The starting design is an antibody Fv aimed at a sporulation protein from Lachnotalea sp. AF33-28.

Target: MIKGGAALFDAVQIYMNGNQSLYIENYKGLIHYTDQLIRIQAKKYKISVVGQELNIAAYTNEEMQITGFITDIRFEY

Starting design: VH: QVQLKESGPGILQPSQTLSLTCSFSGFPVPPGLMQMSWIRQPSGKGLEWLAHINFKDEKYYNPSLKSRLKISKDTSNNQVFLKITSVDTADTATYYCVQDTKPYWGQGTSVTVSS VL: DIVLTQSPGSLAVSLGQRATISCRASESVDDMGIDLLHWYQQKPGQPPKLLIYRASVRRSGIPDRFSGSGSRTDFTLTINPVEADDVATYYCQQDLGNIYTFGAGTKLEIK

Predicted complex (target, then binder):
């Protein structure tokens, strides 16, 4: 087993189209949802998406699309 | 178009259970991510948060009132509910439902607990 | 539980002057570098309207004579200059940990 392989299965993948669309894969849960702040739980850290007019446009248990005007993405342990 | 509407009994007697319904529609949020709060305001007084139910059906209550409060939701019918047991005159207020994202506030429903 | 203490309870300000409203939290409302402290305006017969979020960011459509400042436990709403349309009650509110609390409110009147 490659040690990096297990970390890759647990990592959140983030894809952005400019600052207006953010696509997240492999997240664990939603913590907070307002149109100014969306927080997401990853396995070992939390992700804060900060902005204006934020909206969760689509989601599944493992994938989420956030739209709006994104100003900050923060990672917290 | 976003709509929130509270409904309740209007008037009830002390010791009864207050049951409130919030009906909602037109939100851009997927139904499985709907979250709601209940907030009340006695006439001429401040805002008091009562309860919150989040998108994972986790429930949070005002600690001073927790033993009397029960929040629930029915996402298939676009409704959120609040029950307050053993009411007295201090529970007389306007009750608001609030969708927390923007937030969106309902217009409120008046409840009077009369002796 | 976090308690929010607003001061003053009421104030009267001449048109064109500055109004300053304080909100103090019993514990820091900072979460991951973001102050979860918000300001609402409420006019009689209406539900509250969000003015300022995250301590200092104006909601879209709110005039720039409204401003918020402070961090962690000590926050201020400033209205400068005060206009007749600003007669209302102002509330601070926090939502740390999915527990919401409001200050007791500050009633603003024109002298």
């Amino acid at each position: 087993m490659i040690k990096g392989g297990a970390a890759l299965f647990d990592a959140v993948q983030i894809y952005m189209n400019g600052n207006q669309s953010l696509y997240i894969e492999n997240y664990k849960g939603l913590i907070h949802y307002t149109d100014q702040l969306i927080r997401i739980q990853a396995k070992k850290y939390k992700i804060s998406v900060v902005g204006q007019e934020l909206n969760i446009a689509a989601y599944t248990n493992e994938e989420m699309q956030i739209t709006g005007f994104i100003t900050d993405i923060r990672f917290e342990y | 178009q976003v709509q929130l509407k509270e409904s309740g009994p209007g008037i009830l007697q002390p010791s009864q259970t207050l049951s409130l319904t919030c009906s909602f529609s037109g939100f851009p949020v997927p139904p499985g991510l709907m979250q709601m709060s209940w907030i009340r305001q006695p006439s001429g007084k401040g805002l008091e948060w009562l309860a919150h139910i989040n998108f994972k059906d986790e429930k949070y209550y005002n600690p001073s009132l927790k033993s009397r409060l029960k929040i629930s939701k029915d996402t298939s019918n676009n409704q959120v509910f609040l029950k307050i047991t053993s009411v007295d005159t201090a529970d007389t207020a306007t009750y608001y439902c609030v969708q927390d994202t923007k937030p969106y506030w309902g217009q409120g429903t008046s409840v009077t607990v009369s002796s | 539980d976090i308690v929010l203490t607003q001061s003053p309870g009421s104030l009267a300000v001449s048109l064109g002057q500055r109004a300053t409203i304080s909100c103090r939290a019993s514990e820091s409302v900072d979460d991951m570098g973001i102050d979860l402290l918000h300001w609402y305006q409420q006019k009689p017969g209406q539900p509250p309207k969000l003015l300022i979020y995250r301590a200092s960011v104006r909601r879209s459509g709110i005039p720039d004579r409204f401003s918020g400042s402070g961090s962690r436990t000590d926050f201020t709403l400033t209205i400068n200059p005060v206009e007749a349309d600003d007669v209302a009650t102002y509330y601070c509110q926090q939502d740390l940990g999915n527990i919401y609390t409001f200050g007791a409110g500050t009633k603003l009147e024109i002298k």

Binder residues carry H: or L: for the heavy or light chain and are numbered sequentially along each; residues without a prefix are the target's. The heavy chain sits against strand residues L30 to Y33, plus I56 and Y59. The light chain reaches the loop at D35 and Q36, and its CDR-L1 covers L37 and the charged residues R39, K46, R74 and E76. All structures and binding effects here are model predictions, so experiments might show something different.

The first design is H:V29I/H:D100T. The CDR-H1 valine rests against Y33, and the CDR-H3 aspartate grazes T34. With this pair, the binder is predicted to grip the target better, and it becomes the running best. The new residues keep those same contacts, while the H:P28 backbone gains a hydrogen bond to N55. Extra hydrophobic bulk or one less negative charge near D35 may help, but the two aren't separated.

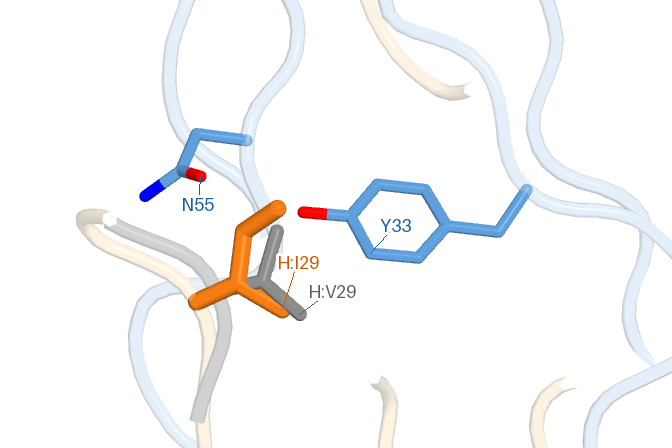
H:V29I near Y33 and N55, with the old side chain gray, the new one orange and target residues blue. The close-ups each come from a single predicted structure, whose polar contacts are dashed; the text follows the consensus of the predictions, so the two can differ.

H:K102F/L:R59K changes a lysine lying against D35 and an arginine salt-bridged to it. The pair's effect on the target: a large probable impairment. Phenylalanine still touches D35 and the new lysine keeps the salt bridge, so the contacts explain little. Trading a positive charge for a greasy ring beside an acid could be costly.

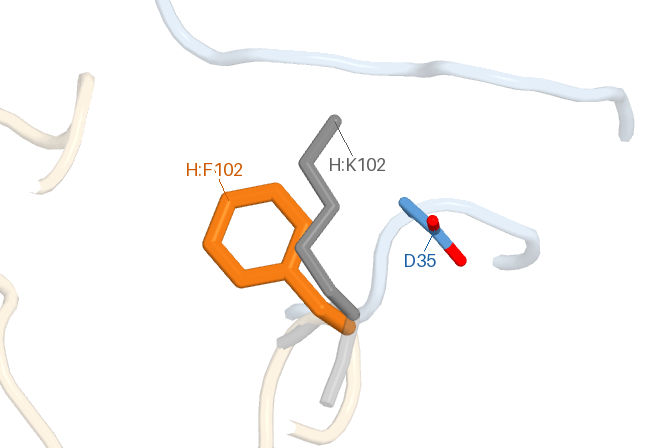
H:K102F beside D35.

L:I34Y/L:L36F enlarges two CDR-L1 residues: an isoleucine touching L37 and R74, and a leucine brushing L37. Versus the running best, it is predicted to bind better, and both mutations stay. The tyrosine extends to S48 and V50, and the phenylalanine settles against H32 and L37. The L:M32 backbone gains a hydrogen bond to R74, while some contacts with R39 and G51 go. Together, the rings probably cover this strand surface more fully.

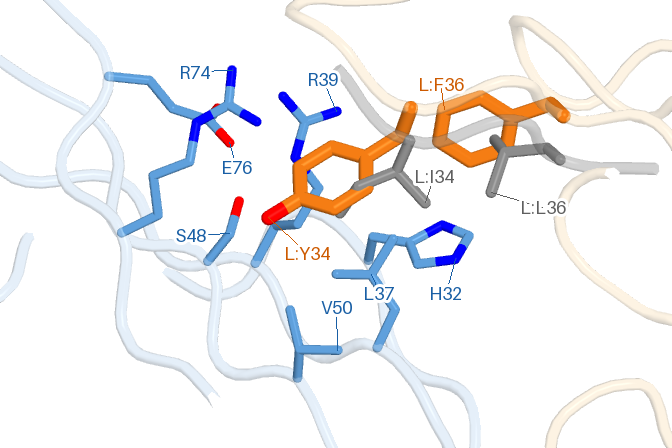
L:I34Y/L:L36F among H32, L37, S48, V50 and R74.

L:D31S removes an aspartate that forms a salt bridge with R39. With serine here, the modelled grip is worse. Serine hydrogen-bonds to R39 through both side chain and backbone, but neutral bonds apparently don't make up for the charge pair.

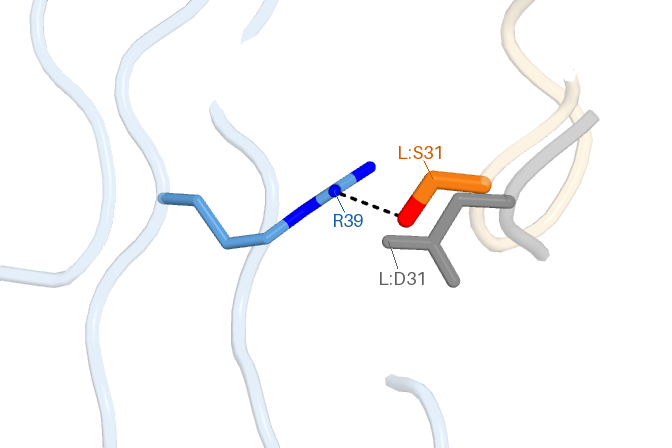
L:D31S next to R39.

H:F55I/L:R54N replaces a CDR-H2 phenylalanine lying along L30, I31, H32 and Y33, and an arginine skimming Q36, L37 and V50. The computed verdict is a probable impairment. Isoleucine keeps L30 and Y33 and reaches I56 and Y59, but leaves I31 and H32. Asparagine makes no lasting contact, and H:P28 and H:L33 lose contacts too. Either mutation could be responsible.

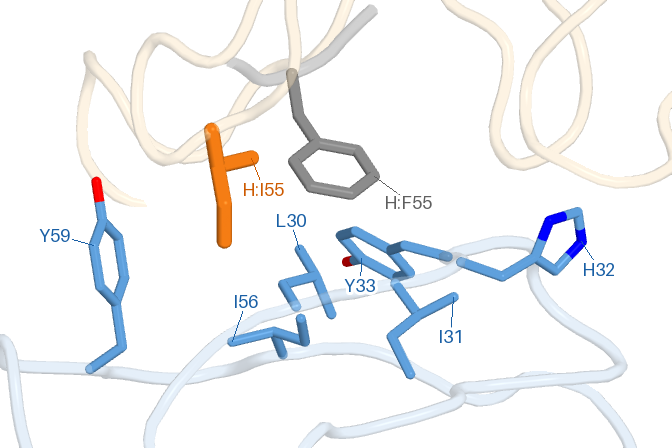
H:F55I with L30 to Y33, I56 and Y59.

Next comes H:F55I alone, removing that same ring from L30 to Y33. Against the running best, it is predicted to bind far worse. Isoleucine now touches only L30, and the H:P28 bond to N55 disappears. A branched side chain seems a poor substitute for a flat ring along this strand. Why the preceding pair suffers less is unclear.

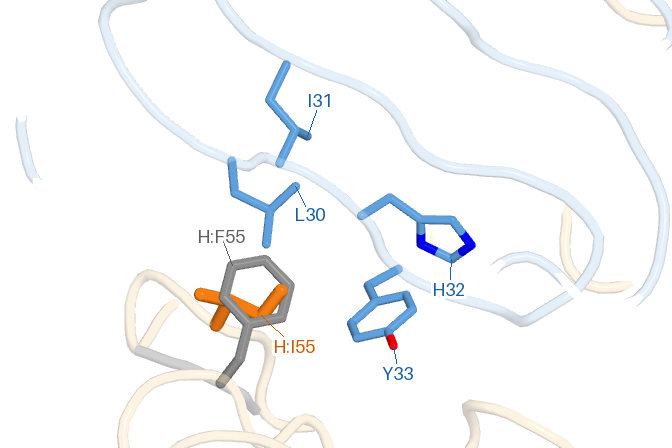
H:F55I alongside L30, I31, H32 and Y33.

H:F55H/H:T100P puts histidine in that phenylalanine's place and proline in place of a threonine grazing T34. With these, the expected grip is about the same, and the running best stands. Histidine holds only L30, and proline brushes Y33 and T34. H:Q35 loses its hydrogen bond to the Y33 backbone, and H:T101 leaves T34. The contacts don't explain the tie; perhaps a flat ring is enough, or proline compensates.

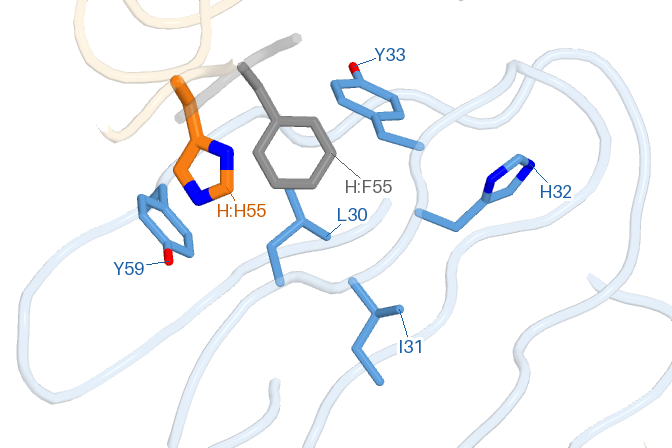
H:F55H near L30 to Y33 and Y59.

H:F55G strips away the side chain covering L30 to Y33. The prediction is a large impairment. Glycine has no steady hold on the target, and the same H:Q35 and H:T101 contacts vanish. L:Y34 finds a hydrogen bond to D72, which seemingly cannot offset the uncovered strand.

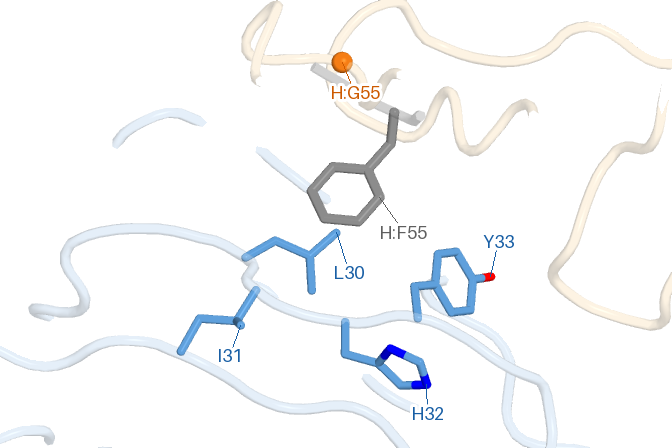
H:F55G opposite L30, I31, H32 and Y33.

L:F36Y/L:Y53W alters the phenylalanine on H32 and L37 and a framework tyrosine on Q36. Versus the running best, modelled binding is worse. Both replacements keep the old contacts, with tyrosine adding a hydrogen bond to R39 and tryptophan reaching T34. Nothing in those contacts accounts for the decline, though the extra bulk may fit awkwardly.

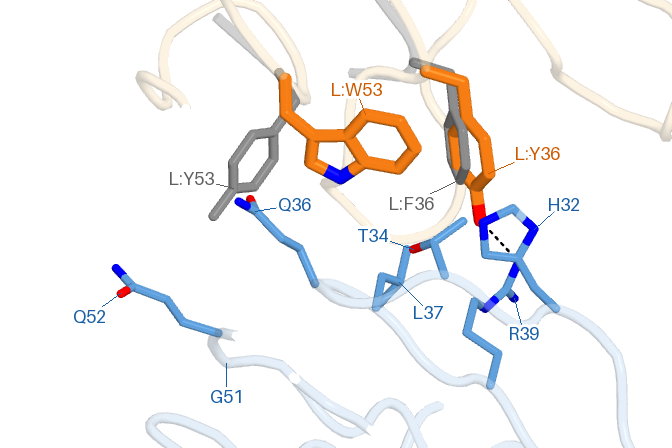
L:F36Y/L:Y53W around H32, T34, Q36, L37 and R39.

L:M32D swaps out a methionine that rests on E76 and bonds to R74 through its backbone. With aspartate, the binder is predicted to grip better, and this becomes the running best. The new acid forms salt bridges with R39 and K46, L:D31 also engages K46, and L:Y34 hydrogen-bonds to E76. Matching this basic patch likely outweighs both the lost R74 bond and the repulsion from nearby E76.

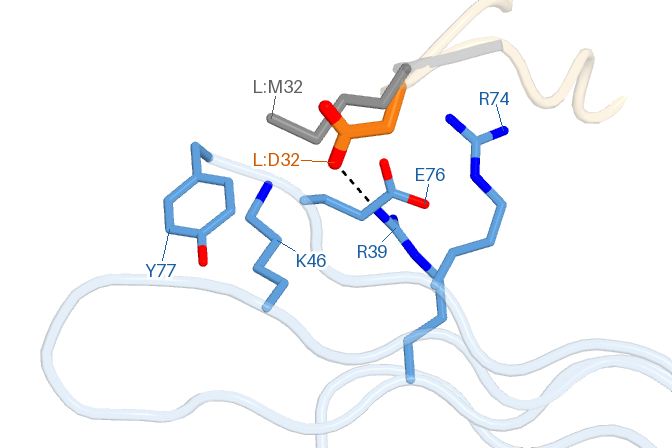
L:M32D among R39, K46, R74 and E76.

L:F36N exchanges the ring on H32 and L37 for a small polar amide. Its computed effect is a probable impairment. Asparagine only grazes H32, and L:D31 loses its salt bridge to K46. The ring may both cover L37 and help position the loop's acids.

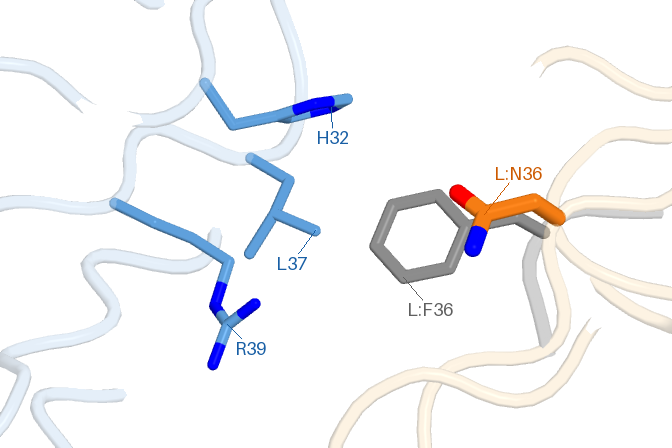
L:F36N near H32, L37 and R39.

L:D31Y/L:Y53N replaces the aspartate paired with R39 and K46, and the tyrosine against Q36. Compared with the running best, it is expected to bind worse. The new tyrosine touches and hydrogen-bonds to R39, and asparagine does likewise with Q36, but position 31's salt bridges and the L:Y34 bond to E76 are gone. Lost charge is a plausible cause, as with serine, though the second mutation may contribute.

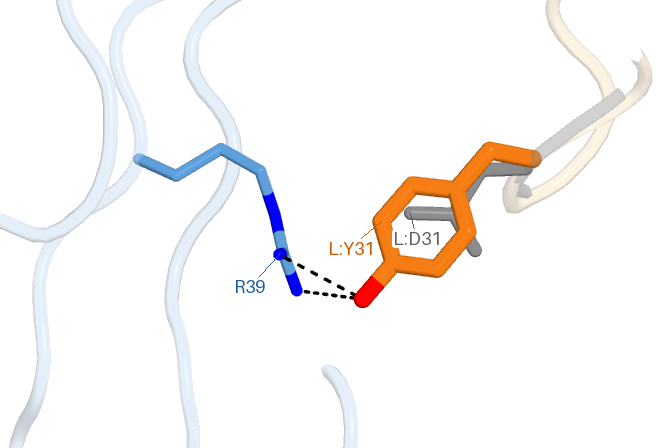
L:D31Y beside R39, with the old binder laid onto the new pose.

L:N98D changes a CDR-L3 asparagine that has no regular contact with the target. With it, the predicted grip is about the same, and the mutation isn't kept. Aspartate stays out of contact too, so the added charge presumably has no partner.

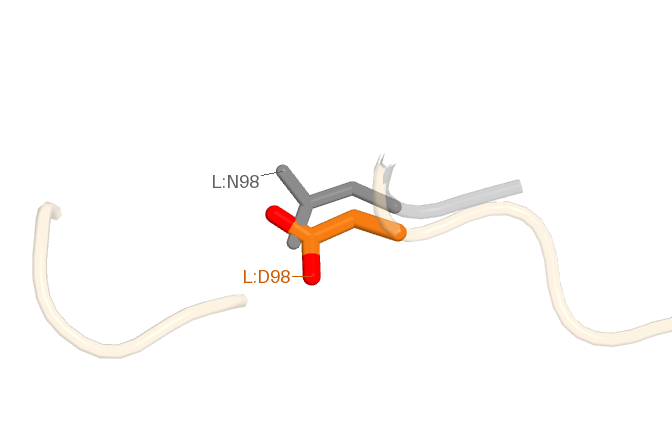
L:N98D, with no target residue close enough to draw.

H:M34I/H:M36F replaces two CDR-H1 methionines, neither in steady touch with the target. The model calls it a probable wash, so the running best holds. Neither replacement engages the target, which likely explains the indifference.

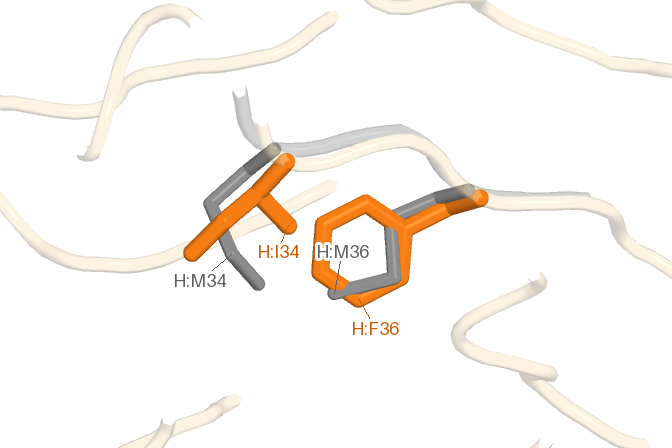
H:M34I/H:M36F, with no target residue near enough to show.

H:P28Y/H:K102H changes the proline whose backbone bonds to N55, and the lysine that now just brushes D35. Versus the running best, it is predicted to bind about equally well and isn't carried forward. Tyrosine merely grazes N55, while histidine rests against D35 and L:Y34 regains R74. Small gains and losses may cancel. The tie also suggests that position 102 doesn't strictly need lysine.

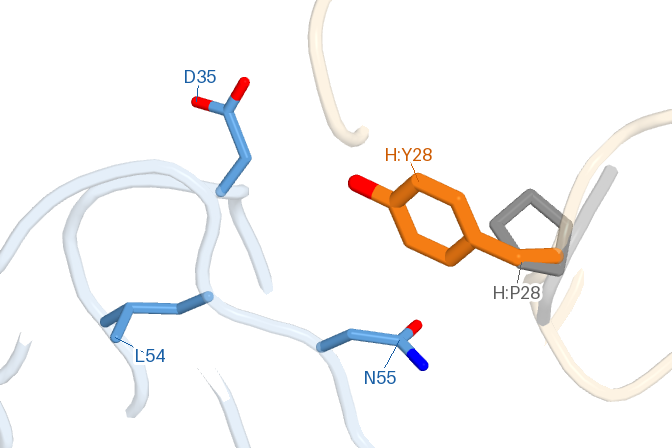
H:P28Y near D35, L54 and N55.

H:F55W/L:R59S enlarges the ring along L30 to Y33 and removes the arginine salt-bridged to D35. With both, the modelled grip is far worse. Tryptophan keeps L30 to H32 but misses Y33, serine falls out of contact, and L:R54 loses a hydrogen bond to Q36. H:K102 picks up a salt bridge to D35. An oversized ring, the missing arginine or both could be the cause.

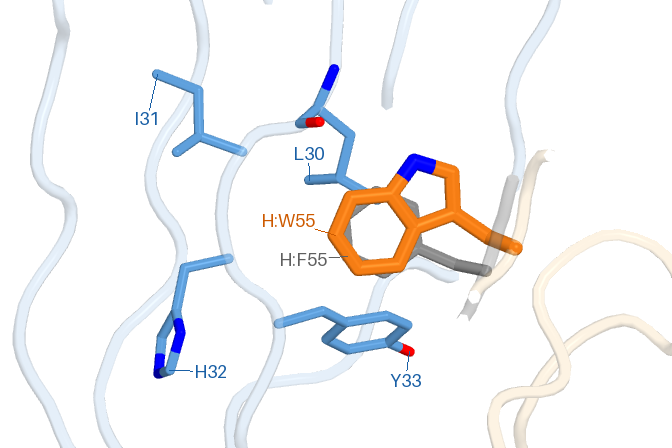
H:F55W along L30, I31, H32 and Y33.

The overall best design carries H:V29I/H:D100T and L:M32D/L:I34Y/L:L36F. It is predicted to bind far better than the start, with a confidently modelled interface.

Final design: VH: QVQLKESGPGILQPSQTLSLTCSFSGFPIPPGLMQMSWIRQPSGKGLEWLAHINFKDEKYYNPSLKSRLKISKDTSNNQVFLKITSVDTADTATYYCVQTTKPYWGQGTSVTVSS VL: DIVLTQSPGSLAVSLGQRATISCRASESVDDDGYDFLHWYQQKPGQPPKLLIYRASVRRSGIPDRFSGSGSRTDFTLTINPVEADDVATYYCQQDLGNIYTFGAGTKLEIK

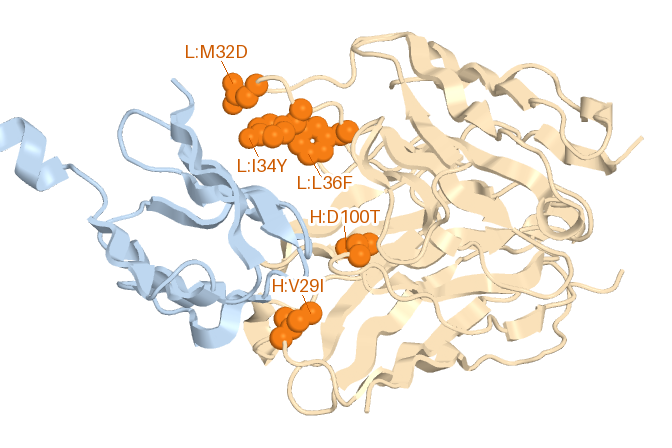
The whole final complex, with the target pale blue, the binder pale orange and side chains that differ from the start as orange spheres.

The predictions favor a binder that covers this target's strands with rings and answers its charges. That means phenylalanine at H:55 along L30 to Y33, tyrosine at L:34 over L37, S48 and V50, and phenylalanine at L:36 against H32 and L37. Aspartates at L:31 and L:32 suit R39 and K46. Arginine at L:59 pairs with D35 and looks worth keeping, although it is only ever changed alongside another residue. Around these, the final model has H:L33 on Y33, I56 and Y59, H:Q35 and H:T101 bonded to the backbone at Y33 and D35, and L:Y53 and L:R54 on Q36.

The predictions disfavor isoleucine or glycine at H:55, a small polar residue at L:36, and trading the L:31 salt bridges for neutral hydrogen bonds. Histidine at H:55 is tolerated in the one pairing tried, and the mutations away from the contact surface offer no predicted gain.